A nanobody against carbon monoxide dehydrogenase subunit G

The target was carbon monoxide dehydrogenase subunit G from Micrococcaceae, possibly a single domain of it. The site lay where a helix met several strands and their loops.

Target sequence: MPVVEESVVIPRPPQEVFDLLSNFDNVAVYDSSVTSSEQVGEGPTKVGTRGRGTSKVMGRHFDWTVEVTEFDPPRRMVSRSVEGKLDFTLTFTLEPADGGTRVTQRIDAASGLGGIFGKLADPLVERAQGRTVRANLETLAEWMAEHPQP

Starting nanobody: DVQLVESGGGLVQPGGSLRLSCAYSGSLSDNFTMDWYRQAPGKERELVAGILAGARGEADSTNYADSVKGRFTISRDSAKNTVYLQMNSLKPEDTAVYYCNARPYFAYGSLDYWGQGTQVTVSS

Here is the predicted structure of the unmutated complex.
């Protein structure tokens, strides 16, 4: 099963980074494929909270829904896909680092990534997905550098 | 939307060569793979070769099925929006319909686009 893991250091405190990442309204800030996203329902994020959104990839739109399965602010949040054809688990892990916070995004895809591919497709899938994840993390870091908290 | 058009198939003698082309149109992201698959009569579709376009300043990445390594070469011409499969030392077992597949990736998954296929027949 393909696993992708990428990291970036953001020069902000872990609590500030975690607050941004754990709010499902903010996914489009850093994920270039996401055109809209929101929390389902009201209240603070916790285990069982769902987020939903729409992505656009090569002219095709699709919807997704995820559900939080682990929530340990400001250190860790795990979400999994629900109610759709995608099957993935997404983990954010935040660690204090010199100069701020090291954010690691890990994605475990059970299906839908590289689909029916045997060994031939796996190296290309992991490389392609890793490039996308790293680009998203770099966008997050740039956005936070340009948008200081009051 | 994305469209894929294969060409270059035909009848060729064993030991011969053939070059397939896959022209694509529509909006493509920077982060996609192009693959060739083939399907022989009565068999399942199988992956033959794949190419991932290199990022700015990087070389393309390629992979091949063991059955075609050393005989087939996948390449692309980004200026023409075309991917090629150069098939050398063809054998009767290479006879199949060959399909082009484009697969764009996003963080959590990918999509598939397929052409209609082109027939390759290797026969005496």
């Amino acid at each position: 099963m393909p696993v992708v893991e990428e990291s970036v250091v953001i020069p902000r405190p872990p609590q500030e980074v975690f607050d941004l990442l754990s709010n499902f309204d903010n996914v489009a800030v850093y994920d270039s494929s996401v055109t809209s996203s929101e929390q389902v329902g009201e209240g603070p994020t916790k285990v069982g909270t769902r987020g939903r959104g729409t992505s656009k990839v090569m002219g095709r739109h699709f919807d997704w829904t995820v559900e939080v399965t682990e929530f340990d602010p400001p250190r860790r949040m795990v979400s999994r896909s629900v109610e759709g054809k995608l099957d993935f688990t997404l983990t954010f892990t935040l660690e204090p680092a010199d100069g701020g916070t090291r954010v690691t995004q890990r994605i475990d895809a059970a299906s839908g990534l590289g689909g029916i591919f045997g060994k031939l497709a796996d190296p290309l899938v992991e490389r392609a997905q890793g490039r996308t994840v790293r680009a998203n993390l770099e966008t997050l870091a740039e956005w936070m550098a340009e948008h200081p908290q009051p | 939307d994305v469209q894929l058009v294969e060409s270059g198939g035909g009848l060729v003698q064993p030991g011969g060569s053939l070059r397939l082309s896959c022209a694509y149109s529509g909006s493509l992201s920077d982060n996609f793979t192009m693959d060739w698959y083939r399907q022989a009569p009565g068999k399942e579709r199988e992956l033959v070769a794949g190419i991932l376009a290199g990022a700015r300043g990087e070389a393309d990445s390629t992979n091949y099925a063991d059955s075609v390594k050393g005989r087939f070469t996948i390449s692309r011409d980004s200026a023409k929006n075309t991917v090629y499969l150069q098939m050398n030392s063809l054998k009767p077992e290479d006879t199949a319909v060959y399909y082009c597949n484009a697969r764009p990736y996003f963080a959590y998954g990918s999509l598939d686009y397929w052409g209609q296929g082109t027939q390759v027949t290797v026969s005496s």

Every structure and outcome here was computed, and none was tested experimentally. Numbering runs sequentially along each chain, without an antibody scheme.

In the starting model, the binder's CDR1 and CDR2 met the target helix around R127 to T132, while CDR3 reached across to target V57, F62 and F88. Each trial made two binder mutations together in the parent, the best design so far.

Trial 1. The pair D30Y and E58L was computed to be unfavorable. In CDR1, the new tyrosine rested against target S33, where the aspartate had only grazed target R131. In CDR2, E58 had formed a salt bridge with target R127, whereas leucine found no steady partner. Losing that charge pair may have outweighed the new contact.

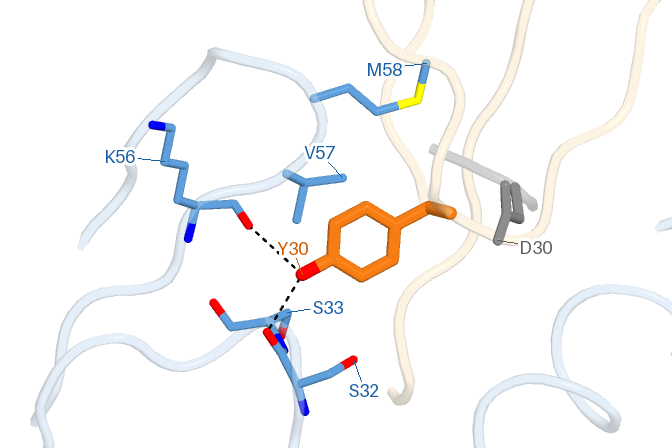
Binder mutation D30Y near target S33, V57 and M58, with the old side chain gray, the new one orange and target residues blue. Here and below, any dashes link polar atoms that lie close in one sampled model; some don't hold up in repeat predictions, and the text doesn't count them.

Trial 2. L52D with Y105Q came out as strongly unfavorable in the computation. L52 in CDR2 had lain against target R127, A128 and R131, and Y105 in CDR3 against target V125 and A128. The mutant could not be placed reliably, so its contacts were unknown. Polar replacements plausibly removed nonpolar cover from the helix.

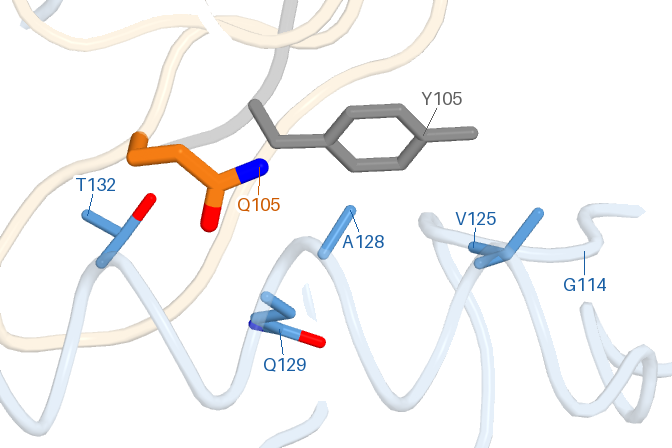
Binder mutation Y105Q with target V125, A128, Q129 and T132.

Trial 3. S27V and P104T were computed to be favorable, and became part of the parent. Position 27 in CDR1 still only brushed target M58. In CDR3, threonine kept proline's contact with M58 but left target V57. Binder Y105 gained a backbone hydrogen bond to target T132, while binder N31 exchanged its hydrogen bond to target R131 for packing. Removing proline may have let the loop settle differently.

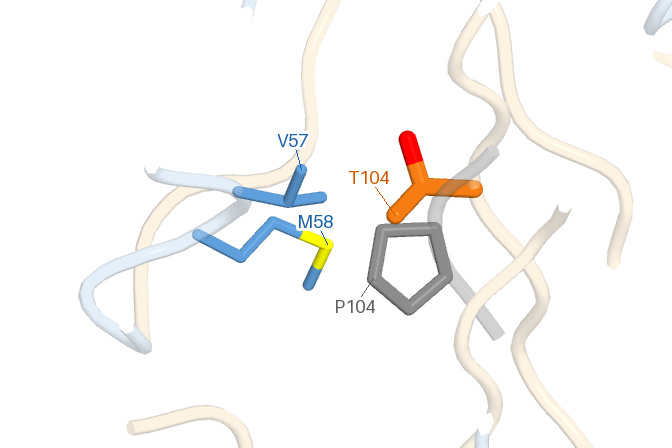
Binder mutation P104T beside target V57 and M58.

Trial 4. For G50L with R103M, the computed outcome was very unfavorable. Leucine in CDR2 pressed against target L124, which glycine had hardly reached, and CDR3 position 103 went from skimming target G115 and V125 to skimming K119. Binder D35 and L47 both lost contact with target D122, suggesting that the added bulk displaced this edge of the interface.

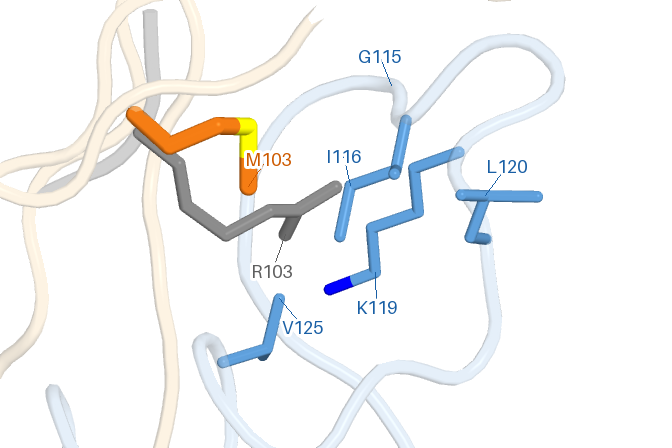
Binder mutation R103M near target G115, K119 and V125.

Trial 5. N31D together with Y105F was computed to be unfavorable. In CDR1, aspartate gained a salt bridge with target R131 but gave up asparagine's hydrogen bonds to target T132 and the A128 backbone. Unlike an amide, a carboxylate cannot donate such bonds. F105 kept tyrosine's packing against target V125, A128 and Q129, though the backbone bond to T132 disappeared.

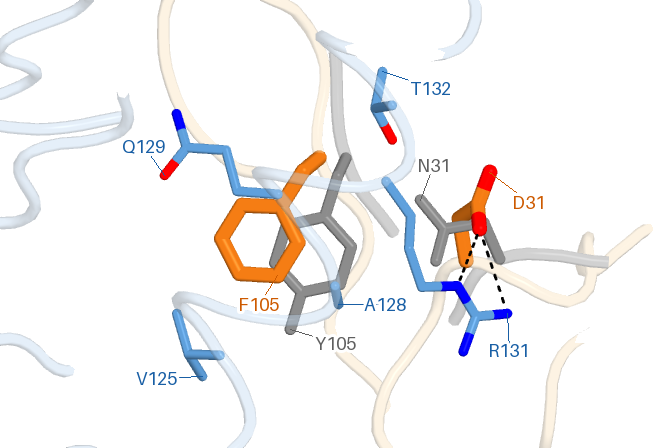
Binder mutations Y105F and N31D with target V125, A128, Q129, R131 and T132.

Trial 6. A55L and T104F gave a favorable computed result, and both were carried forward. Leucine in CDR2 lay against target R131, which alanine had scarcely reached, and phenylalanine took over threonine's contact with target M58. Larger nonpolar groups probably covered the methionine and the arginine's hydrocarbon stem better, although binder Y105 lost its backbone bond to target T132.

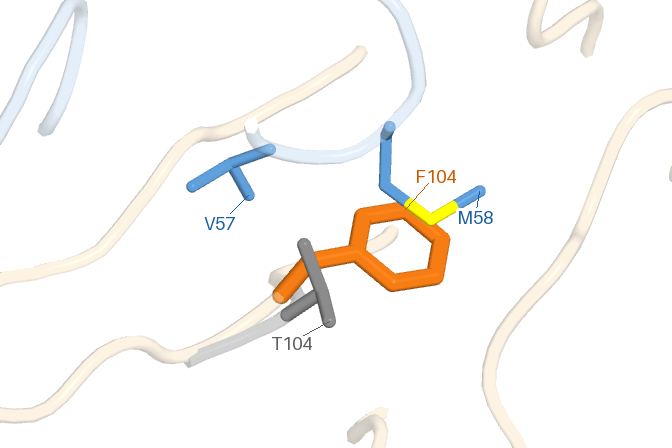
Binder mutation T104F beside target V57 and M58.

Trial 7. The combination of F106V and Y113W was computed to be unfavorable. In CDR3, F106 had spanned target V57, F62 and L86. Valine kept only F62 of these, while adding target S33 and a backbone bond to target Q129. Tryptophan leaned on target R60, but binder N31 lost its bond to the target A128 backbone. Valine was perhaps too small for this hydrophobic patch.

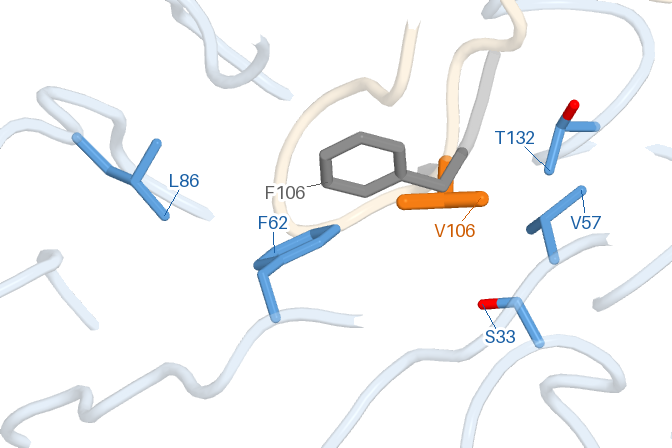
Binder mutation F106V among target S33, V57, F62 and L86.

Trial 8. Y105F with L111F was favorable in the computation, and this design became the parent. F105 again matched tyrosine's contacts along the helix. In CDR3, F111 kept leucine's contacts with target V57, R60 and L113 and extended to M58 and F62. Binder Y108 lost hydrogen bonds to target S55 and W64 and shifted from target L86 to L90. The broader ring at 111 was a plausible source of the gain, though it was never tested alone.

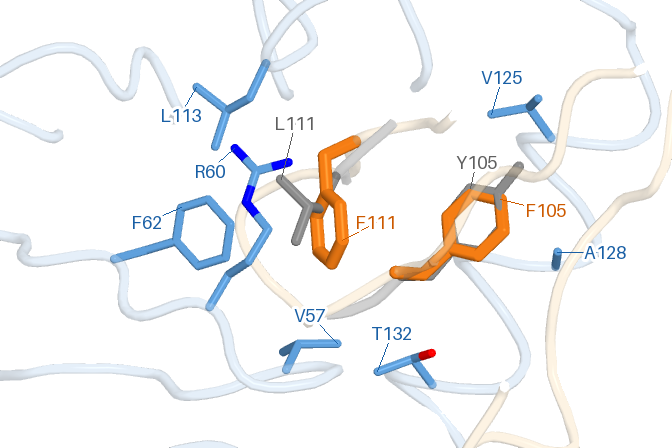
Binder mutations L111F and Y105F with target V57, R60, F62, L113, V125 and A128.

Trial 9. G109H and D112L, both in CDR3, were computed to be highly unfavorable. Glycine had only grazed target Q129, whereas histidine met target F62 and L86. Binder F106 lost L86, and binder Y108 lost target W64, so histidine may have crowded its aromatic neighbors. Leucine, like aspartate, stayed at the fringe of the target loop around G114.

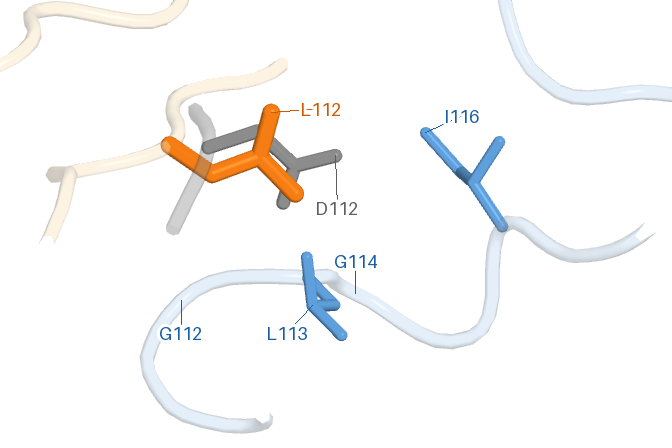
Binder mutation D112L near target L113, G114 and I116, with the old binder laid onto the new pose.

Trial 10. The computation judged F106Y with F111Q unfavorable. Tyrosine held target V57 and F62 but lost S55, L86 and the backbone bond to Q129. Glutamine retained only target R60 from the broad patch that F111 had covered. Both mutations brought polar groups to a largely nonpolar surface, which probably suited them poorly.

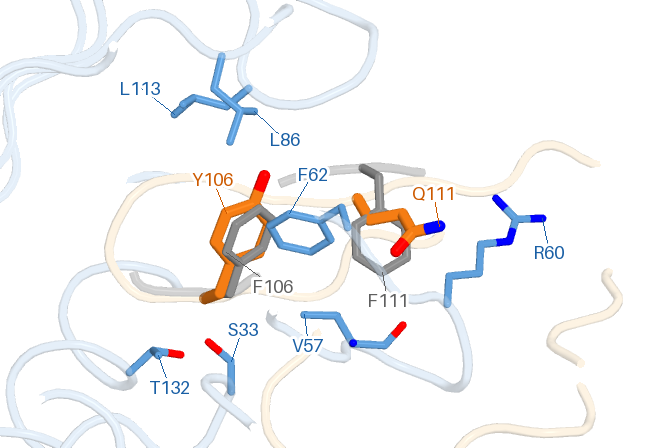
Binder mutations F106Y and F111Q with target V57, R60, F62, L86 and L113.

Trial 11. Y108D and S110Y in CDR3 were computed to be strongly unfavorable. Y108 had nestled against target W64, F88 and L90, and aspartate reached only F88. The new Y110 touched target G115 and V125, but serine's backbone-to-backbone bond with target L113 was gone. Placing a charge among hydrophobic residues was likely costly, as was losing that backbone pairing.

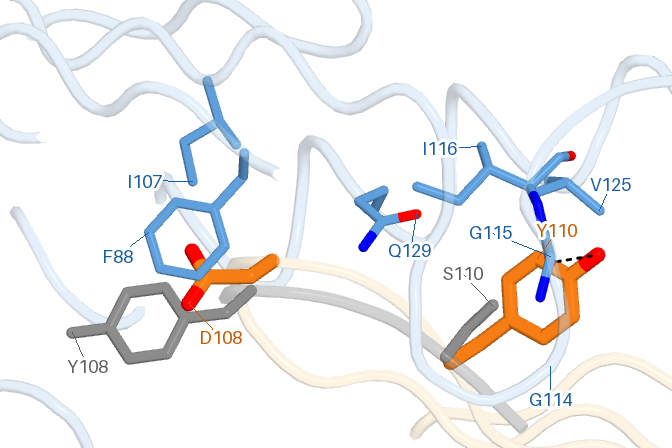
Binder mutations Y108D and S110Y near target F88, I107, G115 and V125.

Trial 12. L55M with G109M had a very unfavorable computed outcome. M55 contacted target R131 just as leucine had. M109 reached target V57 and L86, while binder F106 lost target S55 and binder N31 lost its bond to target T132. As with histidine, a side chain at 109 added contacts as others vanished, suggesting that the loop needed glycine's small size or flexibility.

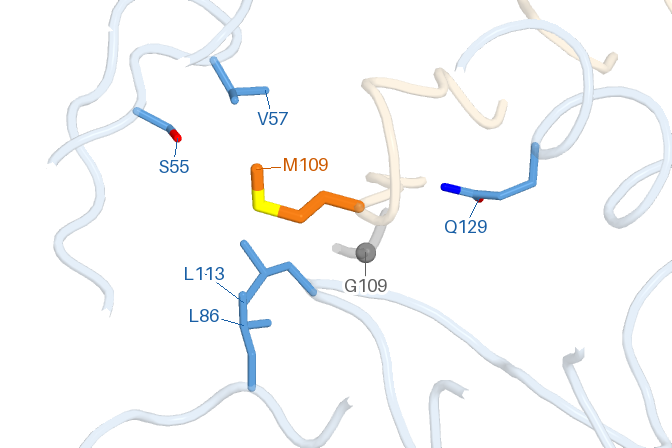
Binder mutation G109M among target S55, V57, L86 and Q129.

Trial 13. D35G and F106L were computed to be unfavorable. Glycine removed a like-charge approach between binder D35, in CDR1, and target D122, but also removed their packing. Leucine kept target V57, F62 and the backbone bond to Q129, yet lost S55 and L86. Any relief from repulsion apparently failed to repay the lost contacts.

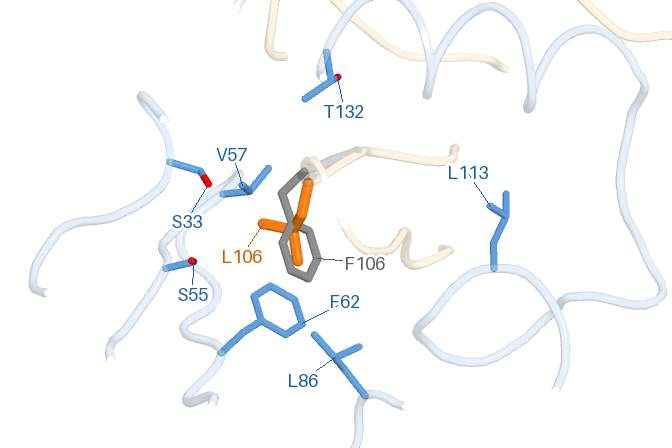
Binder mutation F106L among target S55, V57, F62 and L86.

Trial 14. N31S with R103V was computed to be markedly unfavorable. Serine kept the hydrogen bond to target T132 but lost the bond to the A128 backbone and the packing against A128 and R131. Valine retained target V125 and added F117, while binder framework residue Y37 lost target I116 and its bond to the L120 backbone. The shorter side chains may have loosened the hold on both helix and loop.

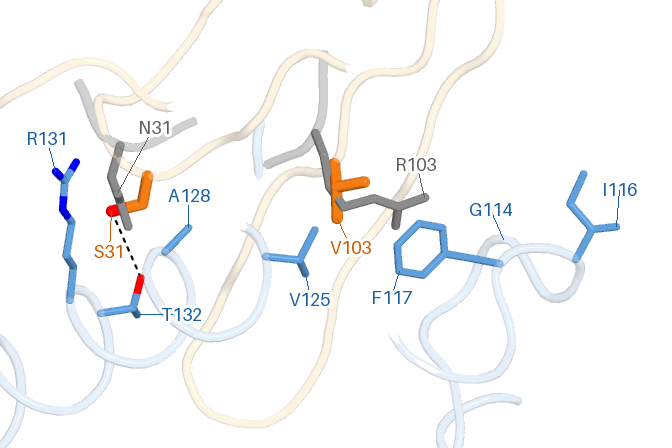
Binder mutations R103V and N31S with target F117, V125, A128, R131 and T132.

Trial 15. For S29Y and D112T, the computed result was strongly unfavorable. Tyrosine in CDR1 settled against target M58 and threonine against target G115, where the old residues had made only glancing contact. However, binder F106 lost target S55 and its backbone bond to Q129, and binder Y108 lost target W64. The contacts did not explain how these peripheral mutations disturbed the center.

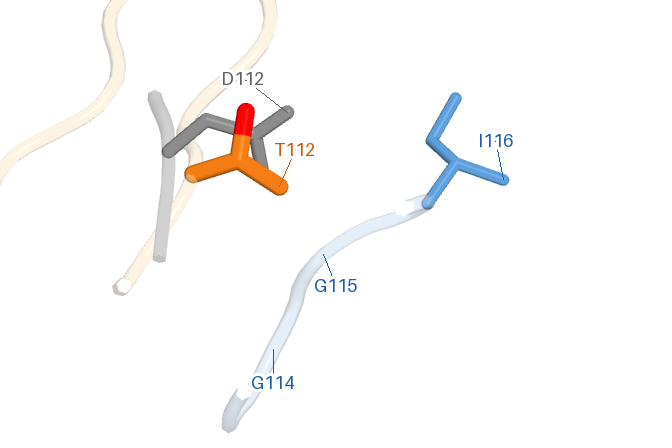
Binder mutation D112T beside target G114, G115 and I116.

The best design came from trial 8 and carried S27V, A55L, P104F, Y105F and L111F. It was computed to be far more favorable than the start, with a confidently predicted interface.

Final nanobody: DVQLVESGGGLVQPGGSLRLSCAYSGVLSDNFTMDWYRQAPGKERELVAGILAGLRGEADSTNYADSVKGRFTISRDSAKNTVYLQMNSLKPEDTAVYYCNARFFFAYGSFDYWGQGTQVTVSS

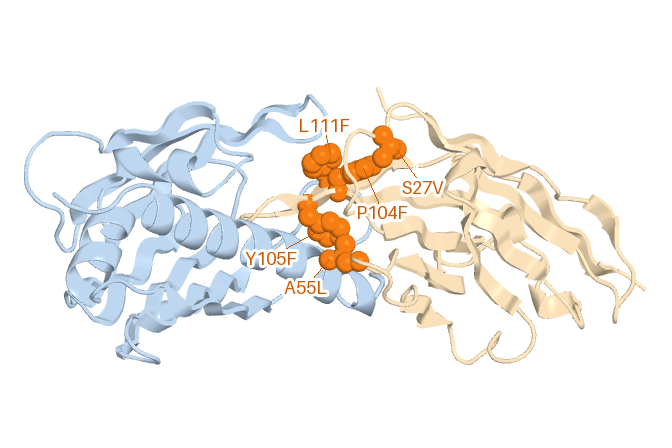
The whole final complex, with the target pale blue, the binder pale orange and side chains that differ from the start as orange spheres.

Because mutations came in pairs, the preference at each position remained an inference. The predictions favored an aromatic CDR3: binder F104 against target M58, F106 and F111 over the patch around target V57 and F62, and Y108 against target W64, F88 and L90. Along the target helix, they favored a ring at binder 105, leucines at 52 and 55, and an amide at 31 that could hydrogen bond to target A128 and T132.

The predictions argued against shrinking these anchors or making them more polar, against adding bulk at binder G50 or G109, and against replacing binder R103 or D112, whose sparse contacts did not explain their apparent value. Above all, they favored extra nonpolar coverage that preserved the binder's hold on the helix and the hydrophobic patch beside it.